# Nanobody mutations against a MOFRL domain-containing protein

Target sequence: MDGDTAGLASFHASVARSILKYDQPNHPPVCILSGGETTVNLGQNPGKGGRNQEMALAFLCALKDHNLERITFLAAGTDGEDGPTDAAGAFVDSNTLKQSGTMNASEYLARHDAYHYFKNAGSLFQPGPTGTNVMDLRVLIVE

Starting nanobody, numbered sequentially along the chain: QVQLVESGGGLVQPGRSLRLSCAASGYTFSSSFVAWYRQAPGKQRELVASIFPFGLTNYADSVKGRFTISRDNGKNTVYLQMNSLKPEDTAVYYCNVRARNYWGQGTQVTVSS

Predicted structure:
């Protein structure tokens, strides 16, 4: 799970950087919707904090300079759940960094504690239970 | 120049409904993460509801089941339908584009007998 999550997070971060720096593949405003497929098990959550929350935190870390102006990223399970938490996932924007205070995103990622990072930053995605038999969803917005 | 204009506020009795609108000019909402915040006197501004592109929504616990956020991209407008209003919902309500940190001037909602 770590490899899929980290790789997808790095990919989305690279796309965001390309749009901001080179206007490739398009110039803003851009909204990119993608679905995730796990090759392991669609019905399982791989661990604490949930894989969608971890992907959002890995995305934040992958931007390196924390320049989230004009960027929003959401990772969520469309069934309304993500791991053993009350959240479906998390979103990342410039307010996430403002509200994080002194929290170090890389340290939270290393200890797999994405839930508390986003809870304290006010960026948990909590739509409530929705249903089953749906995929993970990612939304990248560059404005 | 970007401008967000909230409307639809007013004085209503408990249990009644209001519909707030946020219309944008100089900016297109269709690909935006838009939120409603509220601020009661003497309290901090708090997130009420938010909407992503494609209609994904998020709500504060205090309003779940009573409030509904929606958007109409053809009118470049985001709405907040507020049902079963309580005195505790009394506040100035603000529209916000999160990524650009654009704010409207707010619309007053007062729920009182």
């Amino acid at each position: 799970m770590d490899g899929d999550t980290a790789g997808l997070a790095s990919f989305h971060a690279s796309v965001a950087r390309s749009i901001l720096k080179y206007d490739q593949p398009n110039h803003p405003p851009v909204c990119i919707l993608s679905g995730g497929e796990t090759t392991v098990n669609l019905g399982q959550n791989p661990g604490k904090g949930g894989r969608n929350q971890e992907m959002a935190l890995a995305f934040l870390c992958a931007l390196k300079d924390h320049n989230l102006e004009r960027i929003t990223f959401l990772a969520a399970g469309t069934d309304g759940e993500d791991g053993p938490t009350d959240a479906a996932g998390a979103f990342v924007d410039s307010n996430t960094l403002k509200q994080s205070g002194t929290m170090n995103a890389s340290e939270y990622l290393a200890r797999h504690d994405a839930y508390h990072y986003f809870k304290n930053a006010g960026s948990l995605f909590q739509p409530g239970p929705t249903g089953t038999n749906v995929m993970d969803l990612r939304v990248l917005i560059v404005e | 120049q970007v401008q967000l204009v909230e409307s639809g506020g007013g004085l209503v009795q408990p249990g009644r409904s209001l519909r707030l609108s946020c219309a944008a000019s100089g900016y297109t909402f269709s690909s935006s993460f838009v939120a409603w915040y509220r601020q009661a006197p003497g309290k901090q501004r708090e997130l009420v509801a938010s909407i992503f592109p494609f209609g994904l929504t998020n709500y504060a616990d205090s309003v779940k089941g009573r409030f509904t956020i929606s958007r109409d991209n053809g009118k470049n407008t985001v709405y907040l339908q507020m049902n079963s209003l309580k005195p505790e919902d009394t506040a100035v309500y603000y529209c916000n584009v999160r990524a650009r940190n654009y704010w409207g001037q707010g619309t007053q909602v007062t729920v009182s007998s």

All structures and binding outcomes here were predicted computationally, not measured.

## The hydrophobic strands and their rim

The interface with the target after binder mutation F54I was predicted to be more stable. In CDR2, F54 had rested against target C31 and L33, and isoleucine kept only L33. Binder S31 gained target P29 and V30, and binder F52 reached target I141, while binder L56 left target L137. The smaller side chain may have let its neighbors settle closer. This mutant became the running best.

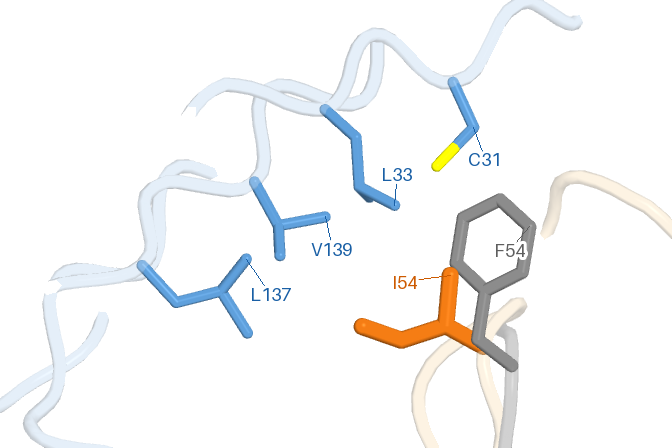
F54I, with the old side chain in gray, the new one in orange, and target C31, L33, L137 and V139 in blue. In every panel, a dashed line is a polar contact in that particular model; a bond that most other predictions lack is treated as absent in the text.

The call for A99V in CDR3: predicted binding was down. Valine added contact with target I71 but lost alanine's backbone hydrogen bond to target R70. The backbone of binder F33 also lost its bond to target E143, and contacts with target V30 and I141 disappeared. The extra bulk possibly displaced the loop, and A99 stayed.

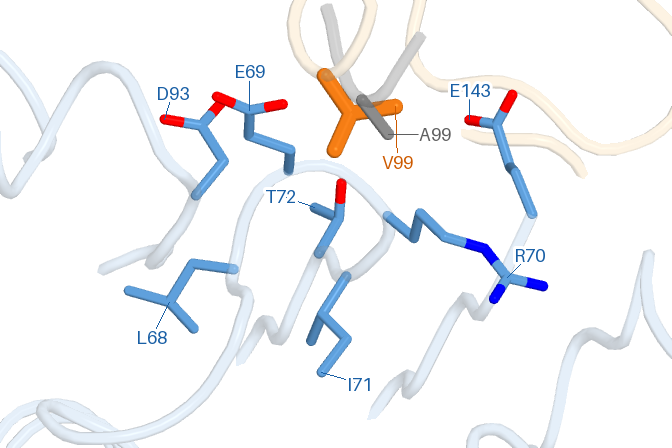
A99V near target R70, I71 and E143.

Evaluated F52Y in CDR2. This mutant was predicted to bind far more weakly than the running best. F52 had nestled among target L74, F91, F125 and I141, whereas the tyrosine version could not be placed reliably. A hydroxyl was probably costly to bury in such nonpolar surroundings. F52 was retained.

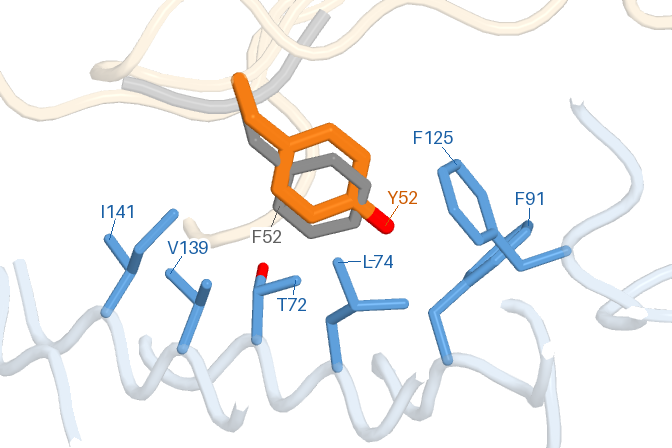
F52Y with target L74, F91, F125 and I141.

Tried F33Q in CDR1; modelled binding to the target rose. Phenylalanine had touched target T72 and F91 and made a backbone hydrogen bond to target E143; glutamine kept only F91. Binder F52 picked up target T72, and binder R98 settled against target F91 and D93, although contacts with target V30, C31 and I141 were lost. Removing the ring may have made room for F52 and R98. F33Q joined F54I in the running best.

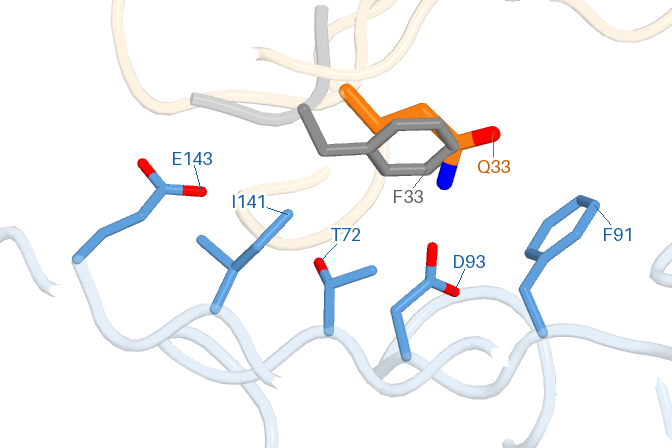
F33Q beside target T72, F91, D93 and E143.

## Around target F125 and the polar edge

The interface after L56Q in CDR2 was predicted to be far less stable. In the running best, L56 lay against target F125; with glutamine, no dependable binding arrangement emerged. A polar amide was presumably a poor substitute for leucine against that ring. L56 stayed.

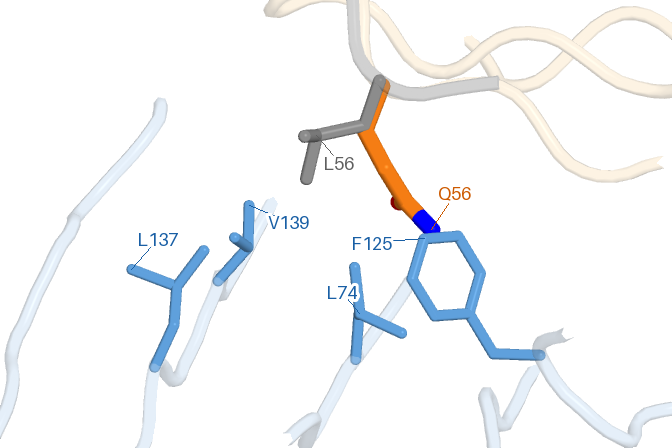
L56Q laid onto the earlier design's pose, with target L74, F125, L137 and V139.

For A99L, the computed call was that binding went down. The backbone of A99 had by now formed a hydrogen bond to target S94, which leucine traded for contact with target R70, D93 and E143. Binder D61 gained a bond to target Q126, but binder Q33 and N101 lost target F91 and N95, respectively. As with valine, added bulk seemed to cost a backbone bond, and alanine was kept.

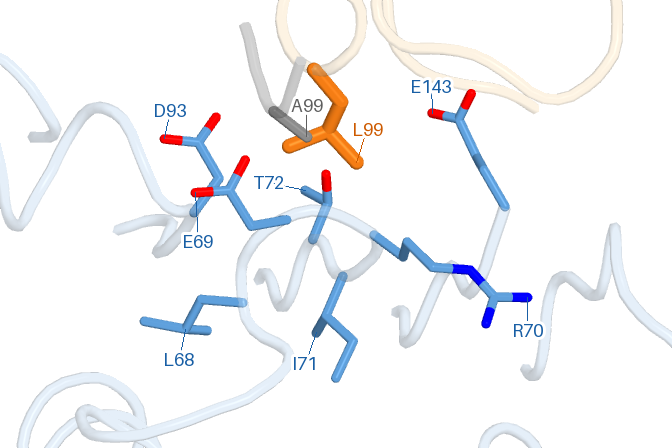
A99L near target R70, D93 and E143.

Evaluated N101G in CDR3. This binder was expected to bind about as strongly as the running best. The asparagine's hydrogen bond to target N95 vanished, but binder Y37 formed one to the same residue, perhaps compensating. The mutation was not carried forward.

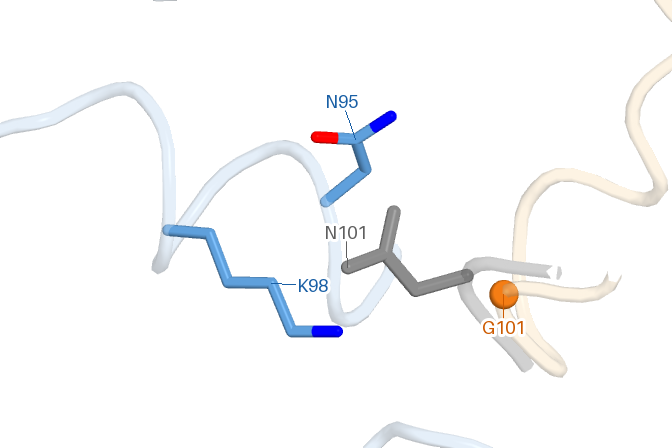
N101G with target N95 and K98.

Tried L56V; binding to the target dropped, per the model. Valine still touched target F125, and binder D61 gained a hydrogen bond to target Q126, so the contacts did not explain the decline. Together with L56Q, this suggested that nonpolar character mattered most here, with leucine's reach or shape also helping. Leucine remained.

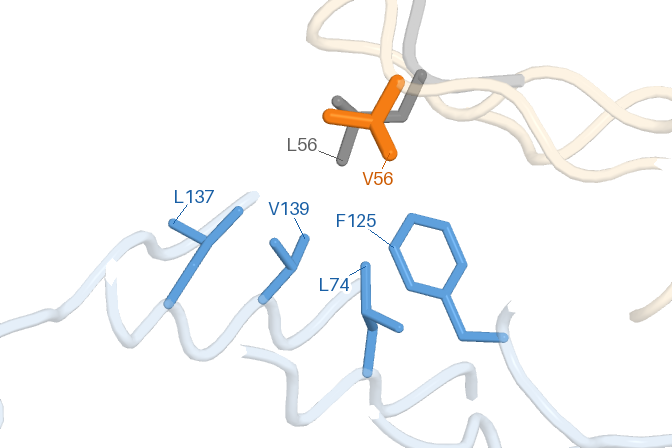
L56V beside target L74, F125, L137 and V139.

## CDR3 and the target's polar residues

The interface after R100K was predicted to be about as stable as before. Arginine had only grazed target E69 and E143, and lysine brushed those two and target R70. Swapping one long, positive side chain for another seemed to matter little at so loose a contact. R100 stayed.

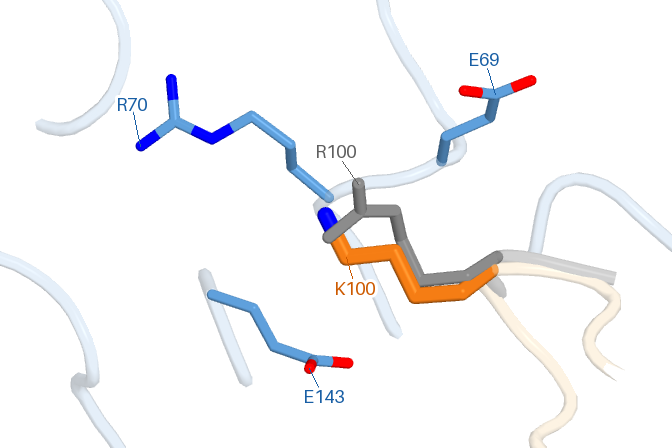
R100K near target E69, R70 and E143.

The call for N96K: modelled binding was down. Binder N96 had lightly touched target N95, while lysine found no lasting partner. Binder Q33 lost target F91, and binder N101 lost its hydrogen bond to target N95. The longer, charged side chain may have disturbed the base of CDR3, and it was not kept.

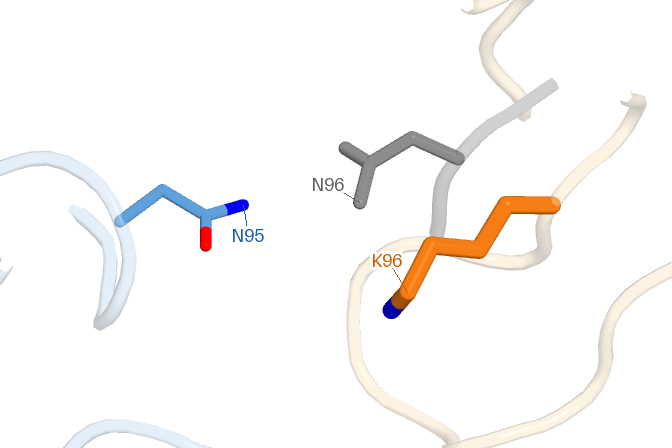
N96K with target N95.

Evaluated N101D. This mutant was computed to bind about as strongly as the running best. Aspartate preserved the hydrogen bond to target N95 and added a salt bridge to target K98. The cost of drawing two charges away from water may have offset their attraction. Position 101 appeared tolerant, and asparagine remained.

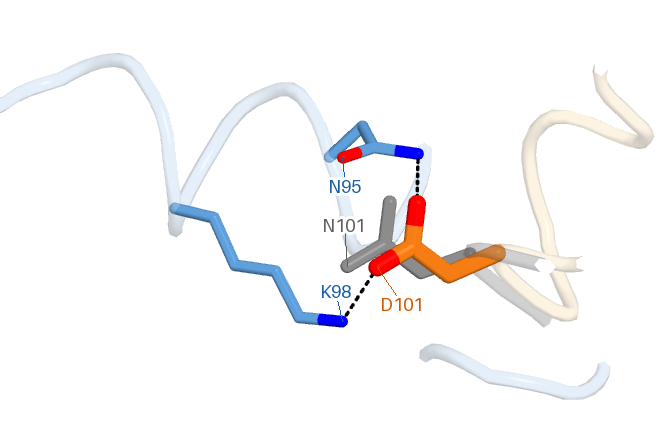
N101D beside target N95 and K98.

Tried R98Q; predicted binding dropped sharply. Arginine had lain against target F91 and D93, forming a salt bridge with D93 and a hydrogen bond to target S123. The glutamine mutant had no trustworthy placement. Shorter and uncharged, glutamine probably could not reproduce that combination. R98 was retained.

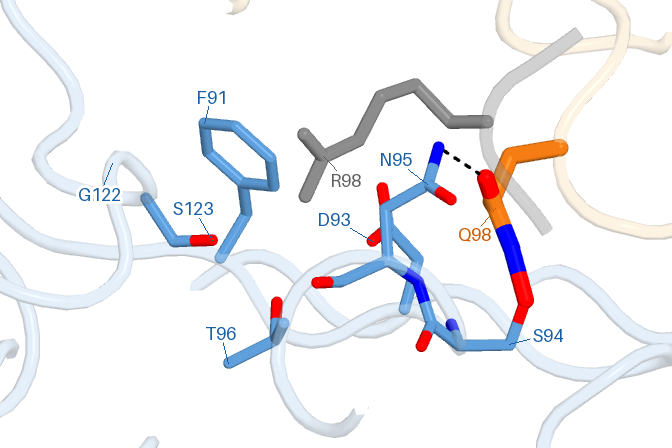
R98Q with target F91, D93 and S123.

## Around target F91, I141 and E143

The interface after Q33A was predicted to be far less stable. Alanine gave up glutamine's contact with target F91 and only skimmed target T72 and I141. Binder N58 gained a hydrogen bond to the backbone of target L124, and binder R100 engaged target E69 and E143, while binder N101 lost target N95. Alanine was probably too small to fill the space beside F91. Q33 stayed.

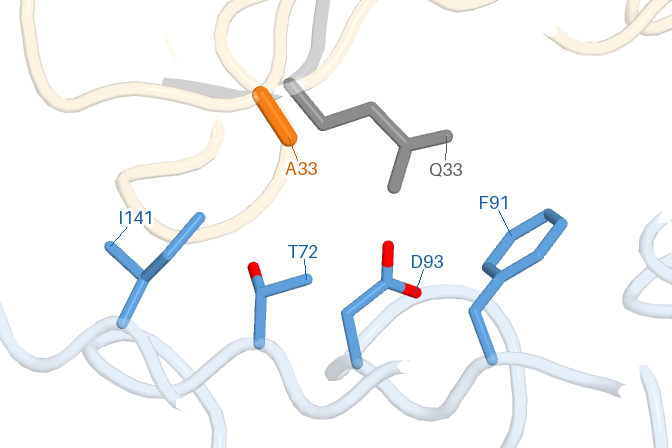
Q33A near target T72, F91, D93 and I141.

For P53F in CDR2, the computed call was that binding went far down. Phenylalanine kept proline's contact with target I141 and added target C31. Binder Q33 and N58 gained hydrogen bonds to target D93 and L124, respectively, while binder S31 and N101 lost target P29 and N95. These exchanges did not clearly explain so large a loss; proline's compact, rigid ring may have maintained the loop's shape. P53 was kept.

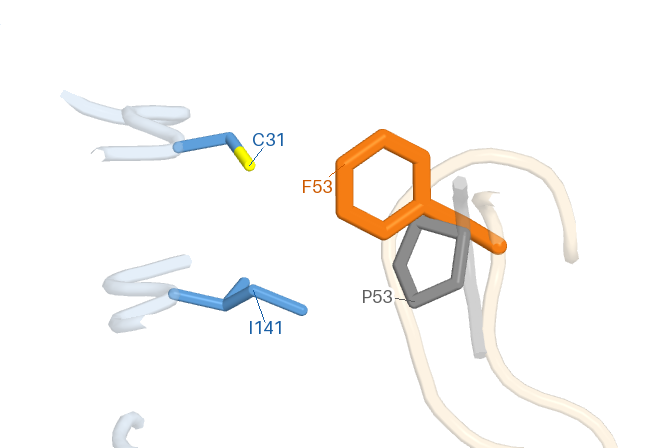
P53F beside target C31 and I141.

Evaluated R98V. This binder was predicted to bind far more weakly than the running best. No convincing bound arrangement replaced the one in which arginine met target F91, D93 and S123. Since neither a neutral polar nor a small nonpolar residue could stand in, arginine's length and charge likely mattered. R98 remained.

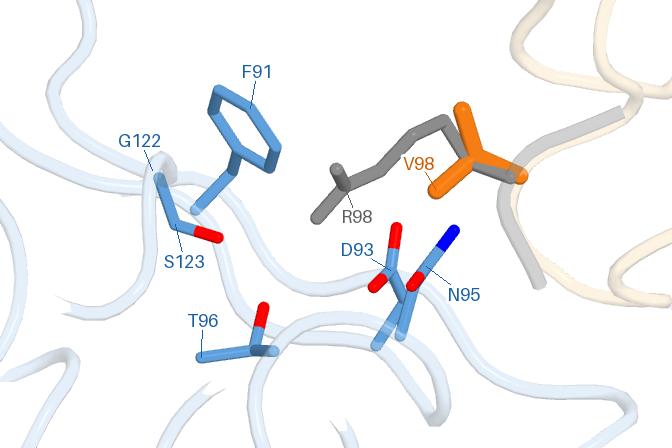
R98V laid onto the earlier design's pose, with target F91, D93 and S123.

Tried S32G in CDR1; binding to the target rose, per the model. Serine's hydrogen bond to target E143 gave way to a glancing contact, but binder Y27 and R100 both closed against E143. Binder D61 gained a hydrogen bond to target Q126, and binder S31 left target P29. Glycine's small size or flexibility may have let neighboring residues fit better. S32G was added to the running best.

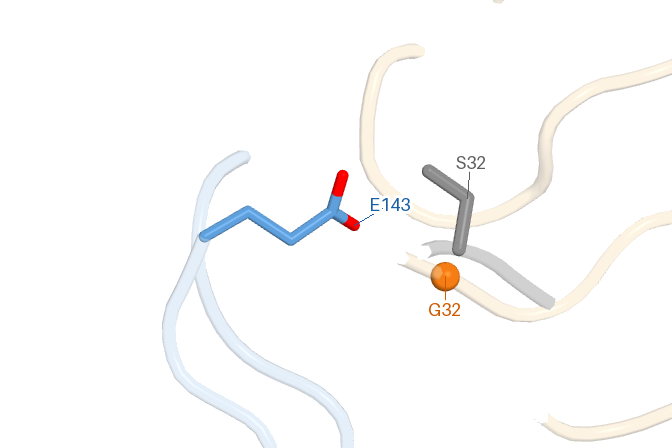
S32G with target E143.

The interface after Q33L was predicted to be far less stable. Leucine kept target F91 and added target T72, which binder F52 lost. The hydrogen bonds from binder Y59 and D61 to target Q126 also disappeared. Like the original phenylalanine, leucine may have crowded F52 away from T72, whereas slimmer glutamine left room. Q33 was retained.

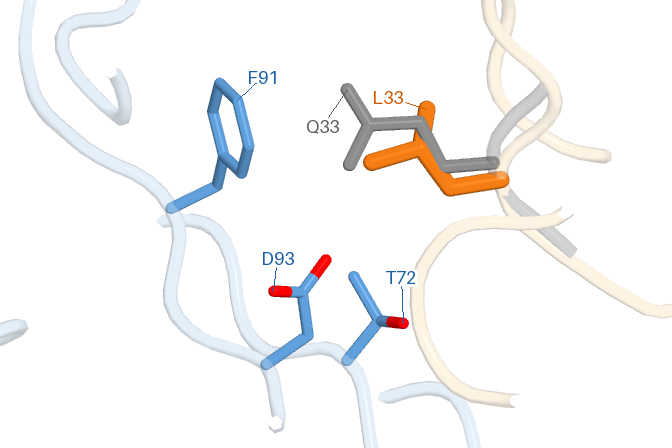
Q33L near target T72, F91 and D93.

## The whole interface

The overall best design carried S32G, F33Q and F54I. It was predicted to bind far better than the start, with moderate confidence in its modelled interface.

Final sequence: QVQLVESGGGLVQPGRSLRLSCAASGYTFSSGQVAWYRQAPGKQRELVASIFPIGLTNYADSVKGRFTISRDNGKNTVYLQMNSLKPEDTAVYYCNVRARNYWGQGTQVTVSS

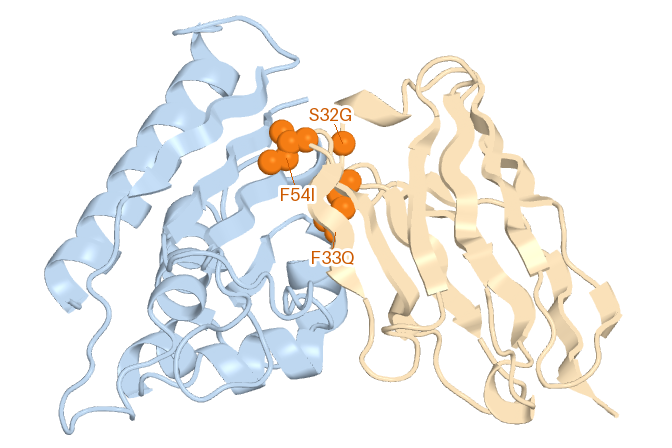
The final complex, with the target in pale blue, the binder in pale orange, and the side chains that differ from the start as orange spheres.

The predictions favored a nonpolar CDR2 against the target's hydrophobic face: binder F52 among target T72, L74, F91 and F125, proline at 53 against target I141, isoleucine at 54 against target L33, and leucine at 56 against target F125. Alongside, they favored arginine at binder 98 to pair with target D93, and glutamine at binder 33 to reach target F91. Hydrogen bonds from binder N58, Y59 and D61 to target Q126, and from binder Y27 to target E143, bordered this core but were not tested by mutation.

Small residues were preferred at binder 32 and 99, while binder 100 tolerated lysine and 101 tolerated glycine or aspartate. The binder changes the predictions disfavored were added polarity at 52 or 56, a shorter side chain at 56, added bulk at 53 or 99, lysine at 96, nonpolar residues at 33, and loss of the arginine at 98.